The target is a bacterial parvulin-like PPIase: MPQAEARHILVEDETLCAELKSKIQNGEDFSEVAKTHSICPSSQQGGDLGKFGPGQMVQEFDSVVFSTDLNEVQGPIKTQFGYHLIEVTSRTD

The starting nanobody, numbered sequentially along its chain, is: QLQLVESGGGLVQAGGSLRLSCTASGSSYRMGWFRQGPGKEREFVASISRKGGKTYYVDSVKGRFTISRDNAKNTLYLQMNSLKSEDTAVYYCAASDTDDPVIFHHWGKGTRVTVSS

Co-folded model of the target and the binder:
Amino acid sequence: MPQAEARHILVEDETLCAELKSKIQNGEDFSEVAKTHSICPSSQQGGDLGKFGPGQMVQEFDSVVFSTDLNEVQGPIKTQFGYHLIEVTSRTD
Amino acid sequence: QLQLVESGGGLVQAGGSLRLSCTASGSSYRMGWFRQGPGKEREFVASISRKGGKTYYVDSVKGRFTISRDNAKNTLYLQMNSLKSEDTAVYYCAASDTDDPVIFHHWGKGTRVTVSS
């Protein structure tokens, strides 16, 4: 069964989400950006979502987490909660 | 290990109603319901925050399903009204180790709902 670890940032504004993505791509630390800007409780742990398998996430995340390259920030991803950045930090078969 | 036990599934005619329950072995953060229909991947249905103030639903069930929880009883509910044949699935209770809205870490074994036309 495949397993993944990931972290995410949630913000309400799409423009802010895109700006934060650019900052991370230009070298800002994902964890510190999450602590500063994410409105989710996970912000206190740098956006960490822990370990999970397929089907344990909302559909918009699930397809990204199990198809994207590791350690590359993805997004903005729109959900009914707002706009997300997500980065997969490990994935097993 | 948090344990989740679903109940309330069964056979019901289209247009009918069912109420699902899920009893947790202890307190938890966000809880939710997922379902897996025949030949499909498991999909999100609804979730509710630890304190009950924030609820989310997949669009196909909005207005028909209501999620609620009773924290004194460690119990999660799903009231399903106006059921359609496409609602036929095994329904899974889920709980998260956080209040983050996107991920669930603990899962029940499921209860089967069959909607006949």
């Amino acid at each position: 069964m495949p397993q993944a670890e990931a972290r995410h940032i949630l913000v309400e504004d799409e423009t802010l989400c895109a700006e934060l993505k650019s900052k991370i791509q230009n070298g800002e630390d994902f964890s510190e950006v999450a602590k500063t800007h994410s409105i989710c409780p996970s912000s206190q742990q740098g956006g960490d979502l822990g370990k999970f398998g397929p089907g344990q996430m909302v559909q918009e995340f699930d397809s990204v987490v199990f198809s994207t390259d590791l350690n590359e920030v993805q997004g903005p991803i729109k959900t009914q909660f707002g706009y997300h950045l997500i980065e997969v930090t490990s994935r097993t078969d | 290990q948090l344990q989740l036990v679903e109940s309330g599934g069964g056979l019901v005619q289209a247009g009918g109603s069912l109420r699902l329950s899920c009893t947790a072995s202890g307190s938890s953060y966000r809880m939710g319901w997922f379902r897996q229909g025949p030949g499909k991947e498991r999909e999100f249905v609804a979730s509710i925050s630890r304190k009950g103030g924030k609820t989310y639903y997949v669009d196909s069930v909005k207005g028909r399903f209501t999620i609620s929880r009773d924290n004194a009883k460690n119990t999660l509910y799903l009231q399903m009204n106006s059921l359609k044949s496409e609602d036929t699935a095994v329904y899974y209770c889920a709980a998260s180790d956080t209040d983050d809205p996107v991920i669930f870490h603990h899962w029940g074994k499921g209860t089967r709902v069959t909607v006949s036309s």

Every structure and binding outcome here is computed, and none is measured.

Would one anticipate the nanobody's V102L/I103Y variant to bind less well than the starting design?

Prediction: Yes, weaker binding is anticipated. Binder V102 nestles among target L49, V58, F61 and F81, while binder I103 lies against target L49, F52 and M57. The variant cannot be placed reliably. Crowding of this hydrophobic patch is plausible, but either substitution could be responsible.

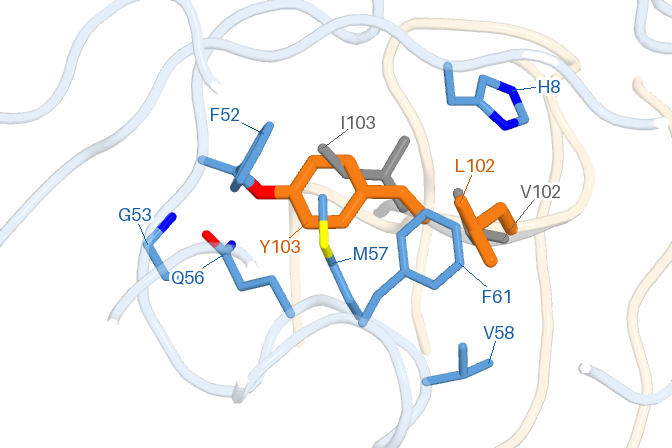
V102L and I103Y, with old side chains gray, new ones orange, and target residues including F52, M57, V58 and F61 blue. Only one of the repeated predictions is pictured each time, with dashes for its possible hydrogen bonds; the text goes by what most predictions agree on, which may be fewer bonds.

What's the verdict on D100R/P101Y/V102L/H105A?

Prediction: Unfavourable, with weaker binding expected. Originally, binder D100 hydrogen-bonds to target H8 and S42, P101 touches target C40 and F81, and H105 bonds to the target's L49 backbone. No dependable complex emerges, and the four effects cannot be separated.

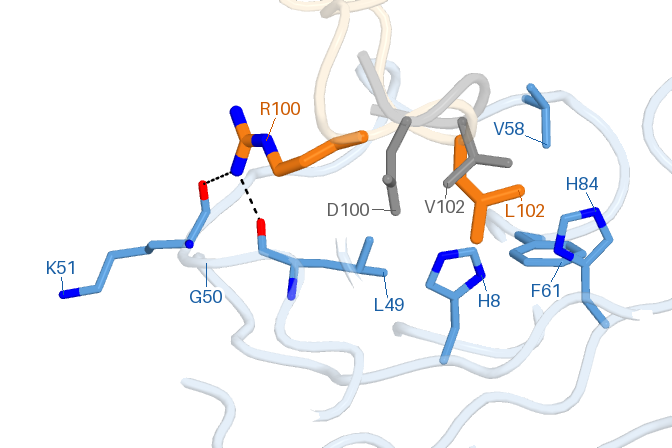
V102L and D100R near target H8, L49, V58 and F61.

Evaluate V102Y/I103W: better binder, worse binder, or equivalent?

Prediction: A worse binder in the model. Large aromatic rings replace the branched side chains sitting around target L49, and the nanobody's placement becomes uncertain. Shape may matter here as much as hydrophobicity.

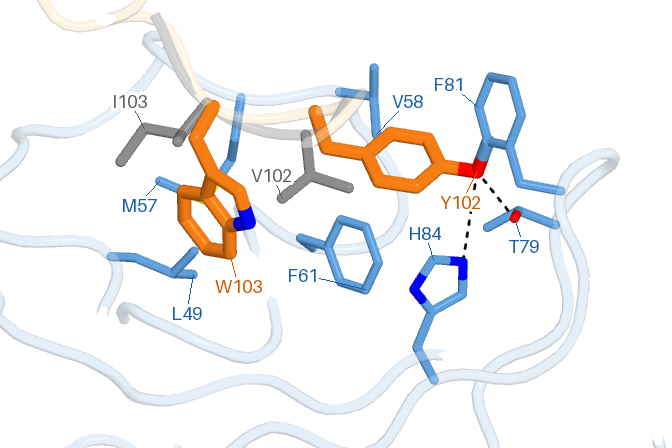
V102Y and I103W among target L49, M57, F61 and F81.

If we swap in Y56W/V102M/I103Y/H105T, does the binder hold on any differently?

Prediction: Yes, its expected hold weakens. Besides altering the hydrophobic pair and its hydrogen-bonding neighbour H105, this variant enlarges binder Y56, which rests on target Q80 and F81. Without a trustworthy structure, the cause stays open.

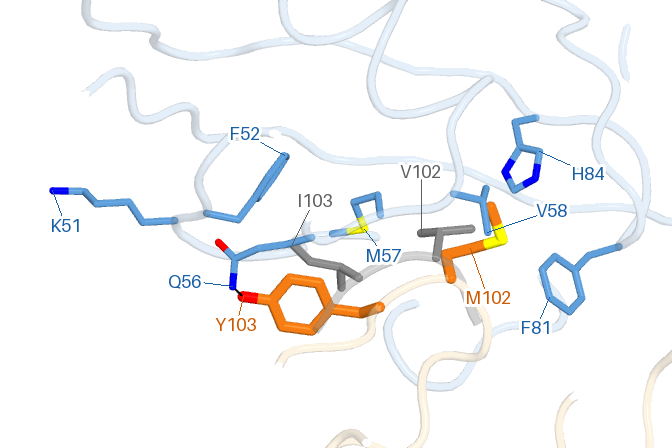
V102M and I103Y beside target F52, M57, V58 and F81.

Would one anticipate D100R alone to bind less well than the running best, still the starting design?

Prediction: Yes, weaker binding is anticipated. The short, acidic aspartate can accept hydrogen bonds from target H8 and S42. Arginine is a long, positive donor, which may explain why this variant finds no settled position.

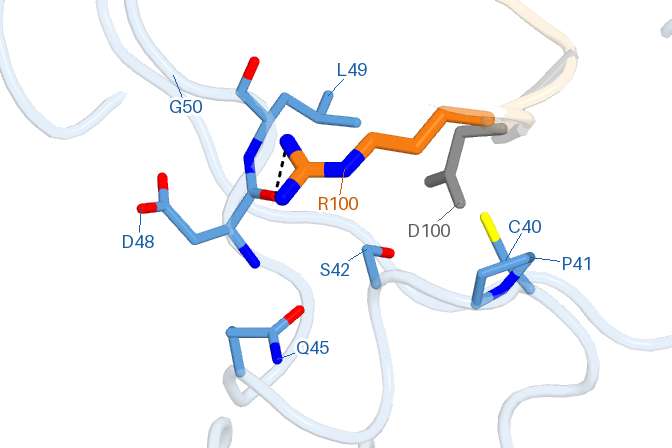
D100R with target C40, P41, S42 and L49.

What's the verdict on I103Y alone?

Prediction: Unfavourable, as computed binding weakens. Isoleucine's fit against target L49, F52 and M57 gives way to an uncertain arrangement. A broad, rigid ring seems ill suited here, and could account for the earlier losses involving I103Y.

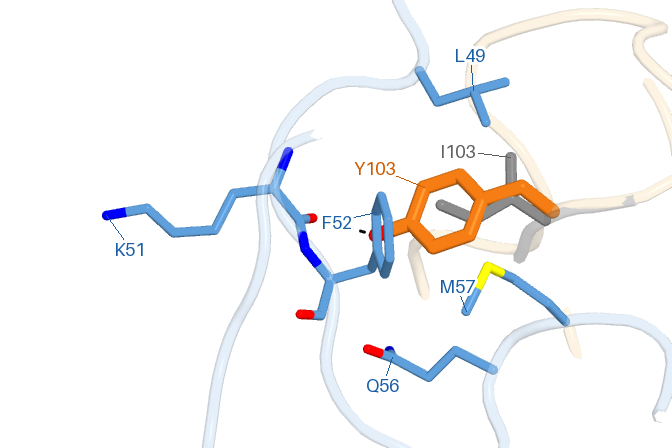
I103Y next to target L49, F52 and M57.

Evaluate K51S/D100E/I103R/F104Y: better, worse, or equivalent?

Prediction: Equivalent, as modelled. Binder E100 keeps aspartate's hydrogen bonds. R103 leaves target L49, but still lies along target F52 and M57 and bonds to target Q56 and the target's K51 backbone. Y104 retains backbone pairing with target Q56, binder position 51 makes no steady contact, and H105 loses its bond to target L49. Gains and losses may cancel, and the starting design stays.

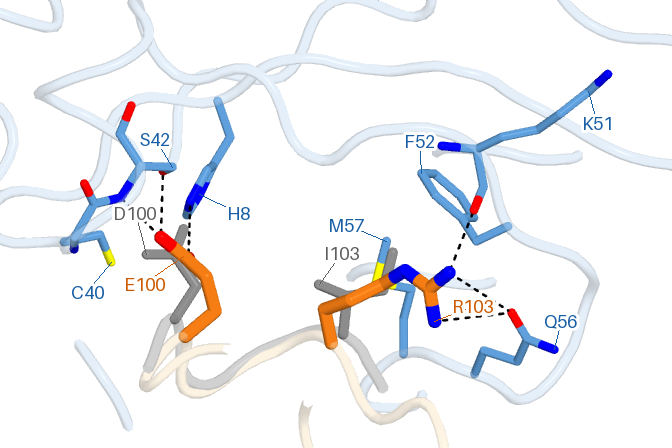
D100E and I103R with target H8, S42, K51, F52 and Q56.

If we swap in only F104Y, does the binder hold on any differently?

Prediction: Yes, it is expected to hold on better, and F104Y is carried forward. Both residues pair backbone to backbone with target Q56, though tyrosine drops a further bond to it. Elsewhere, binder E41 gains a hydrogen bond to target Q59. The added hydroxyl has no evident target partner, so local contacts do not explain the gain.

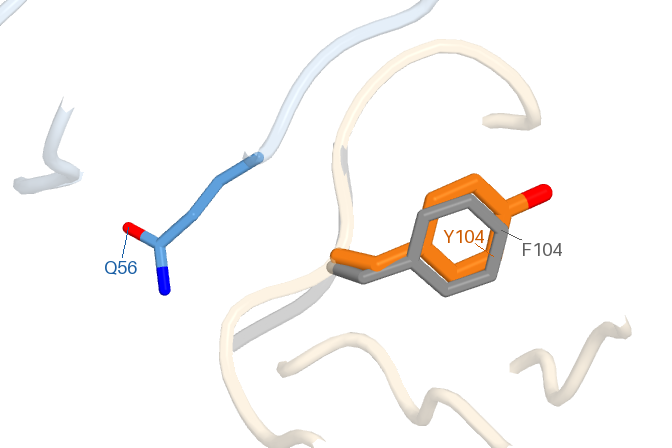
F104Y beside target Q56.

Would one anticipate T98F/D100Q/P101S/I103T to bind less well than the running best?

Prediction: Yes, far weaker binding is anticipated, with no reliable placement. Binder T98 only grazes target D48, but the other substitutions remove the charge near target H8, the proline against target F81 and some hydrophobic surface facing target F52. Any of these could contribute.

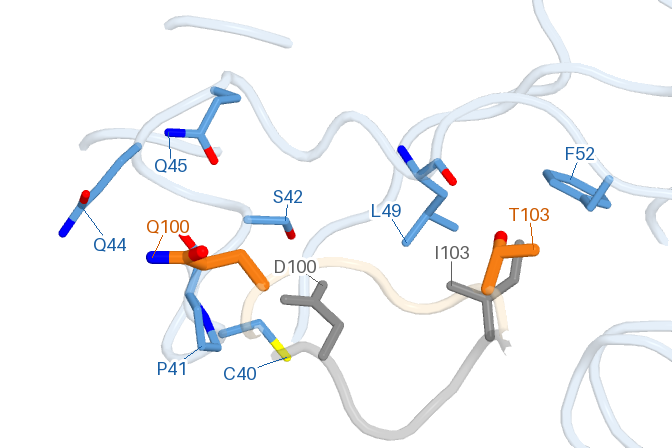
D100Q and I103T, overlaid on the earlier design's pose, near target C40, S42, L49 and F52.

What's the verdict on V102I/I103F?

Prediction: Strongly unfavourable for modelled binding. In the running best, V102 touches target H8 as well as its hydrophobic neighbours, so even one extra carbon may crowd it. However, a ring at binder position 103 could alone explain why no convincing complex forms.

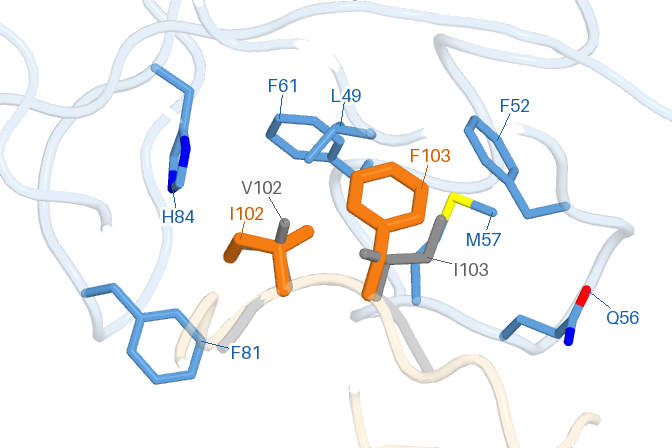
V102I and I103F among target L49, F52, M57 and F61.

Evaluate V102Y/I103L: better, worse, or equivalent?

Prediction: A much worse binder is expected, and its position is unresolved. Leucine preserves the aliphatic character at 103, whereas tyrosine brings a large ring into valine's snug site by target F61 and F81. Chemistry points to V102Y, though the pair does not isolate it.

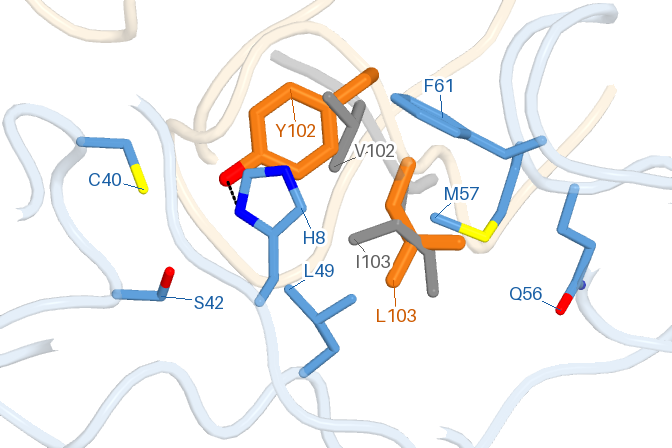
V102Y and I103L near target H8, L49, M57 and F61.

If we swap in K51S/D100E, does the binder hold on any differently?

Prediction: Yes, its computed hold improves, and both substitutions join F104Y. E100 keeps the bonds to target H8 and S42, while binder P101 takes over its contact with target C40. Binder F34 gains target V58, but binder D99, I103 and W107 lose target P41, L49 and Q56, respectively. The longer acid may seat the loop better, although K51S could contribute without steadily touching the target.

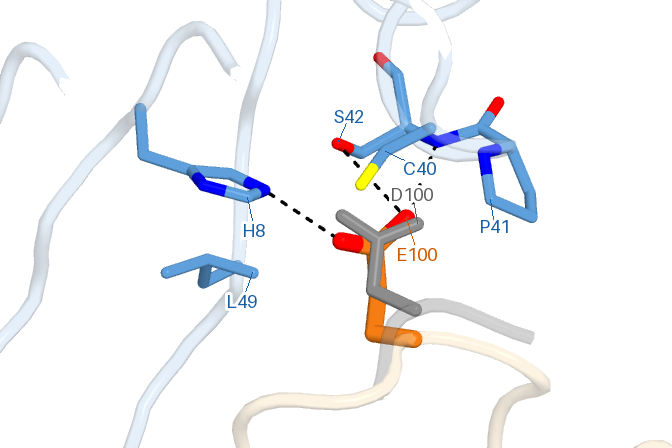
D100E with target H8, C40, S42 and L49.

Would one anticipate Y56F/E100L/I103Y/H105T to bind less well than the running best?

Prediction: Yes, much weaker binding is anticipated, without a credible bound structure. Leucine cannot reproduce glutamate's hydrogen bonds, and I103Y is already unfavourable alone. These seem likelier causes than altering binder Y56, against target F81, or H105, which now merely brushes target Q56.

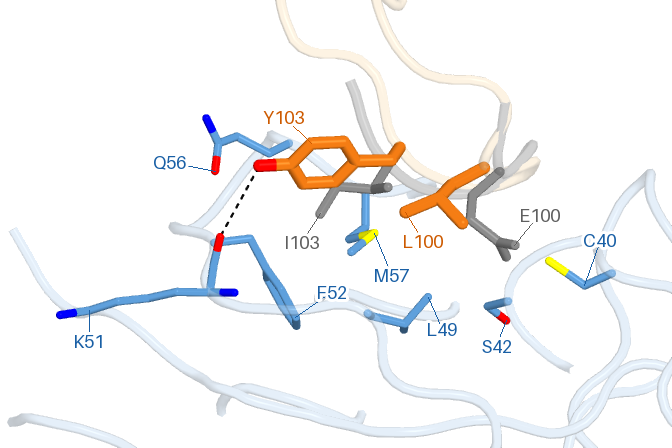
I103Y and E100L beside target S42, L49, F52 and M57.

What's the verdict on Y104S?

Prediction: Very unfavourable, with far weaker binding expected. Serine could in principle keep the backbone bond to target Q56, yet the complex becomes uncertain. Since phenylalanine and tyrosine both support that bond, the ring may help shape the binder's loop.

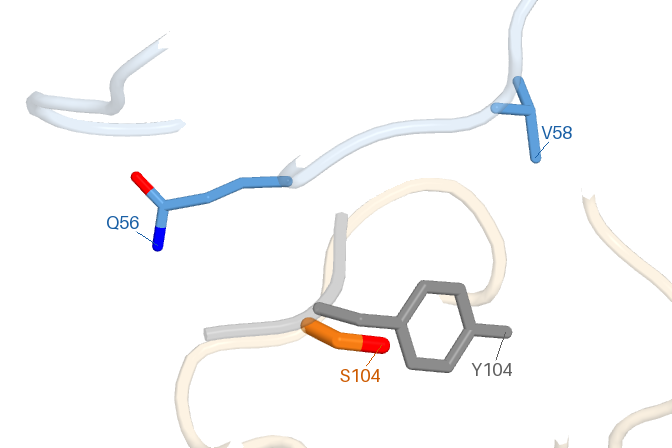
Y104S near target Q56 and V58.

Evaluate I103L alone: better, worse, or equivalent?

Prediction: Equivalent in computed binding, so the running best stands. Leucine keeps target F52 and M57 and also reaches target L49 and Q56, showing that extra contacts need not help. Its tolerance strengthens the suspicion against V102Y in the earlier pair.

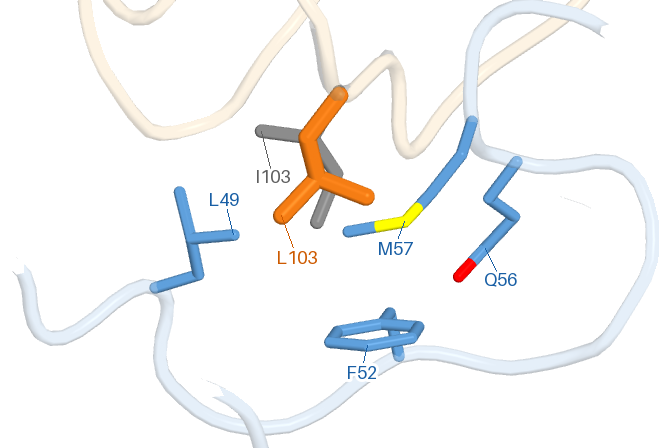
I103L with target L49, F52, Q56 and M57.

If we swap in Y29G/S96G/D97Y/I103R, does the binder hold on any differently?

Prediction: Yes, its modelled hold is far weaker. R103 stays against target F52 and M57 and bonds to the target backbone at L49 and K51. Binder W107 regains target Q56, while E100 fits less closely against target S42. The other substituted positions have no lasting target contact before or after, so contacts hardly explain so large a loss.

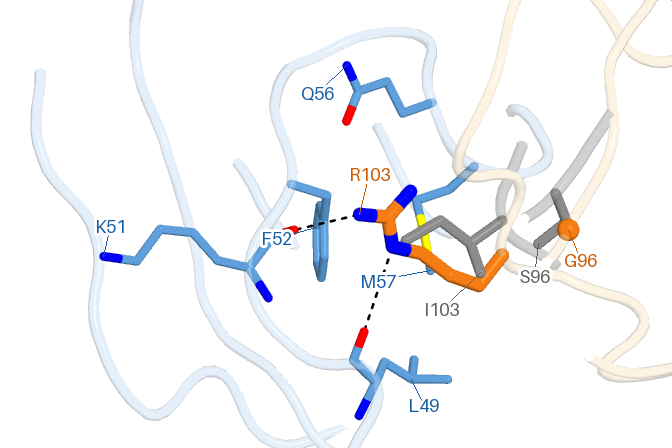
I103R and S96G, shown with target L49, K51, F52 and M57.

Would one anticipate Y29G/T55I/S96G/I103L to bind less well than the running best?

Prediction: No, one would anticipate better binding, and all four substitutions are kept. Only L103 steadily touches the target, again adding target L49 and Q56. Because I103L alone is neutral, the others probably contribute indirectly, perhaps through loop shape. Y29G and S96G also occur in the preceding variant, which casts suspicion there on D97Y or I103R.

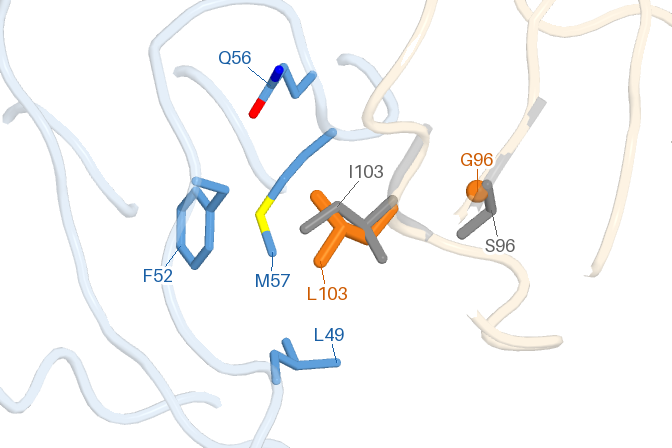
I103L and S96G, shown with target L49, F52, Q56 and M57.

What's the verdict on Y56R/D99S/E100R/P101D?

Prediction: Unfavourable, with much weaker binding expected and no clear docking. E100R reverses the charge facing target H8 and S42, echoing D100R. Y56R and P101D put charges where rings meet target F81, while binder D99 only skims target P41. Their separate costs are unknown.

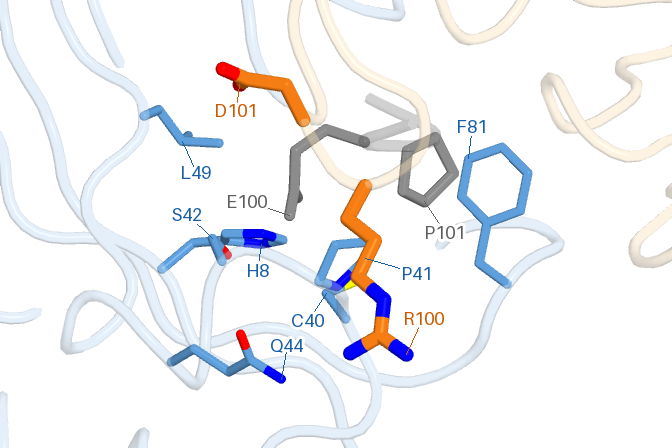
E100R and P101D, overlaid on the earlier design's pose, near target H8, C40, S42 and F81.

The overall best carries Y29G, K51S, T55I, S96G, D100E, I103L and F104Y. It is predicted to bind far better than the start, with moderate confidence in its interface: QLQLVESGGGLVQAGGSLRLSCTASGSSGRMGWFRQGPGKEREFVASISRSGGKIYYVDSVKGRFTISRDNAKNTLYLQMNSLKSEDTAVYYCAAGDTDEPVLYHHWGKGTRVTVSS

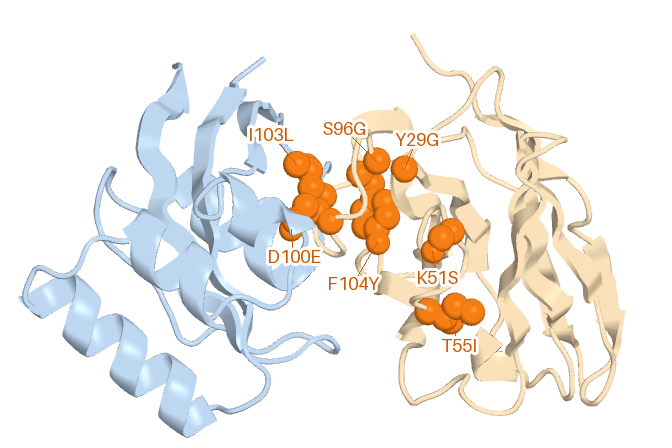
The final complex, with the target pale blue, the binder pale orange and side chains that differ from the start as orange spheres.

The predictions favour an interface carried by binder positions 100 to 104. They prefer an acid at 100 for target H8 and S42, with glutamate in the best design. Proline at 101 and valine at 102 cover the hydrophobic surface around target F81, and every variant replacing either fares worse, although neither is changed alone. Position 103 suits isoleucine or leucine against target F52 and M57. Position 104 suits an aromatic residue, preferably tyrosine, with its backbone paired to target Q56.

The predictions argue against arginine at 100, aromatic rings at 103, serine at 104 and, less certainly, anything larger than valine at 102.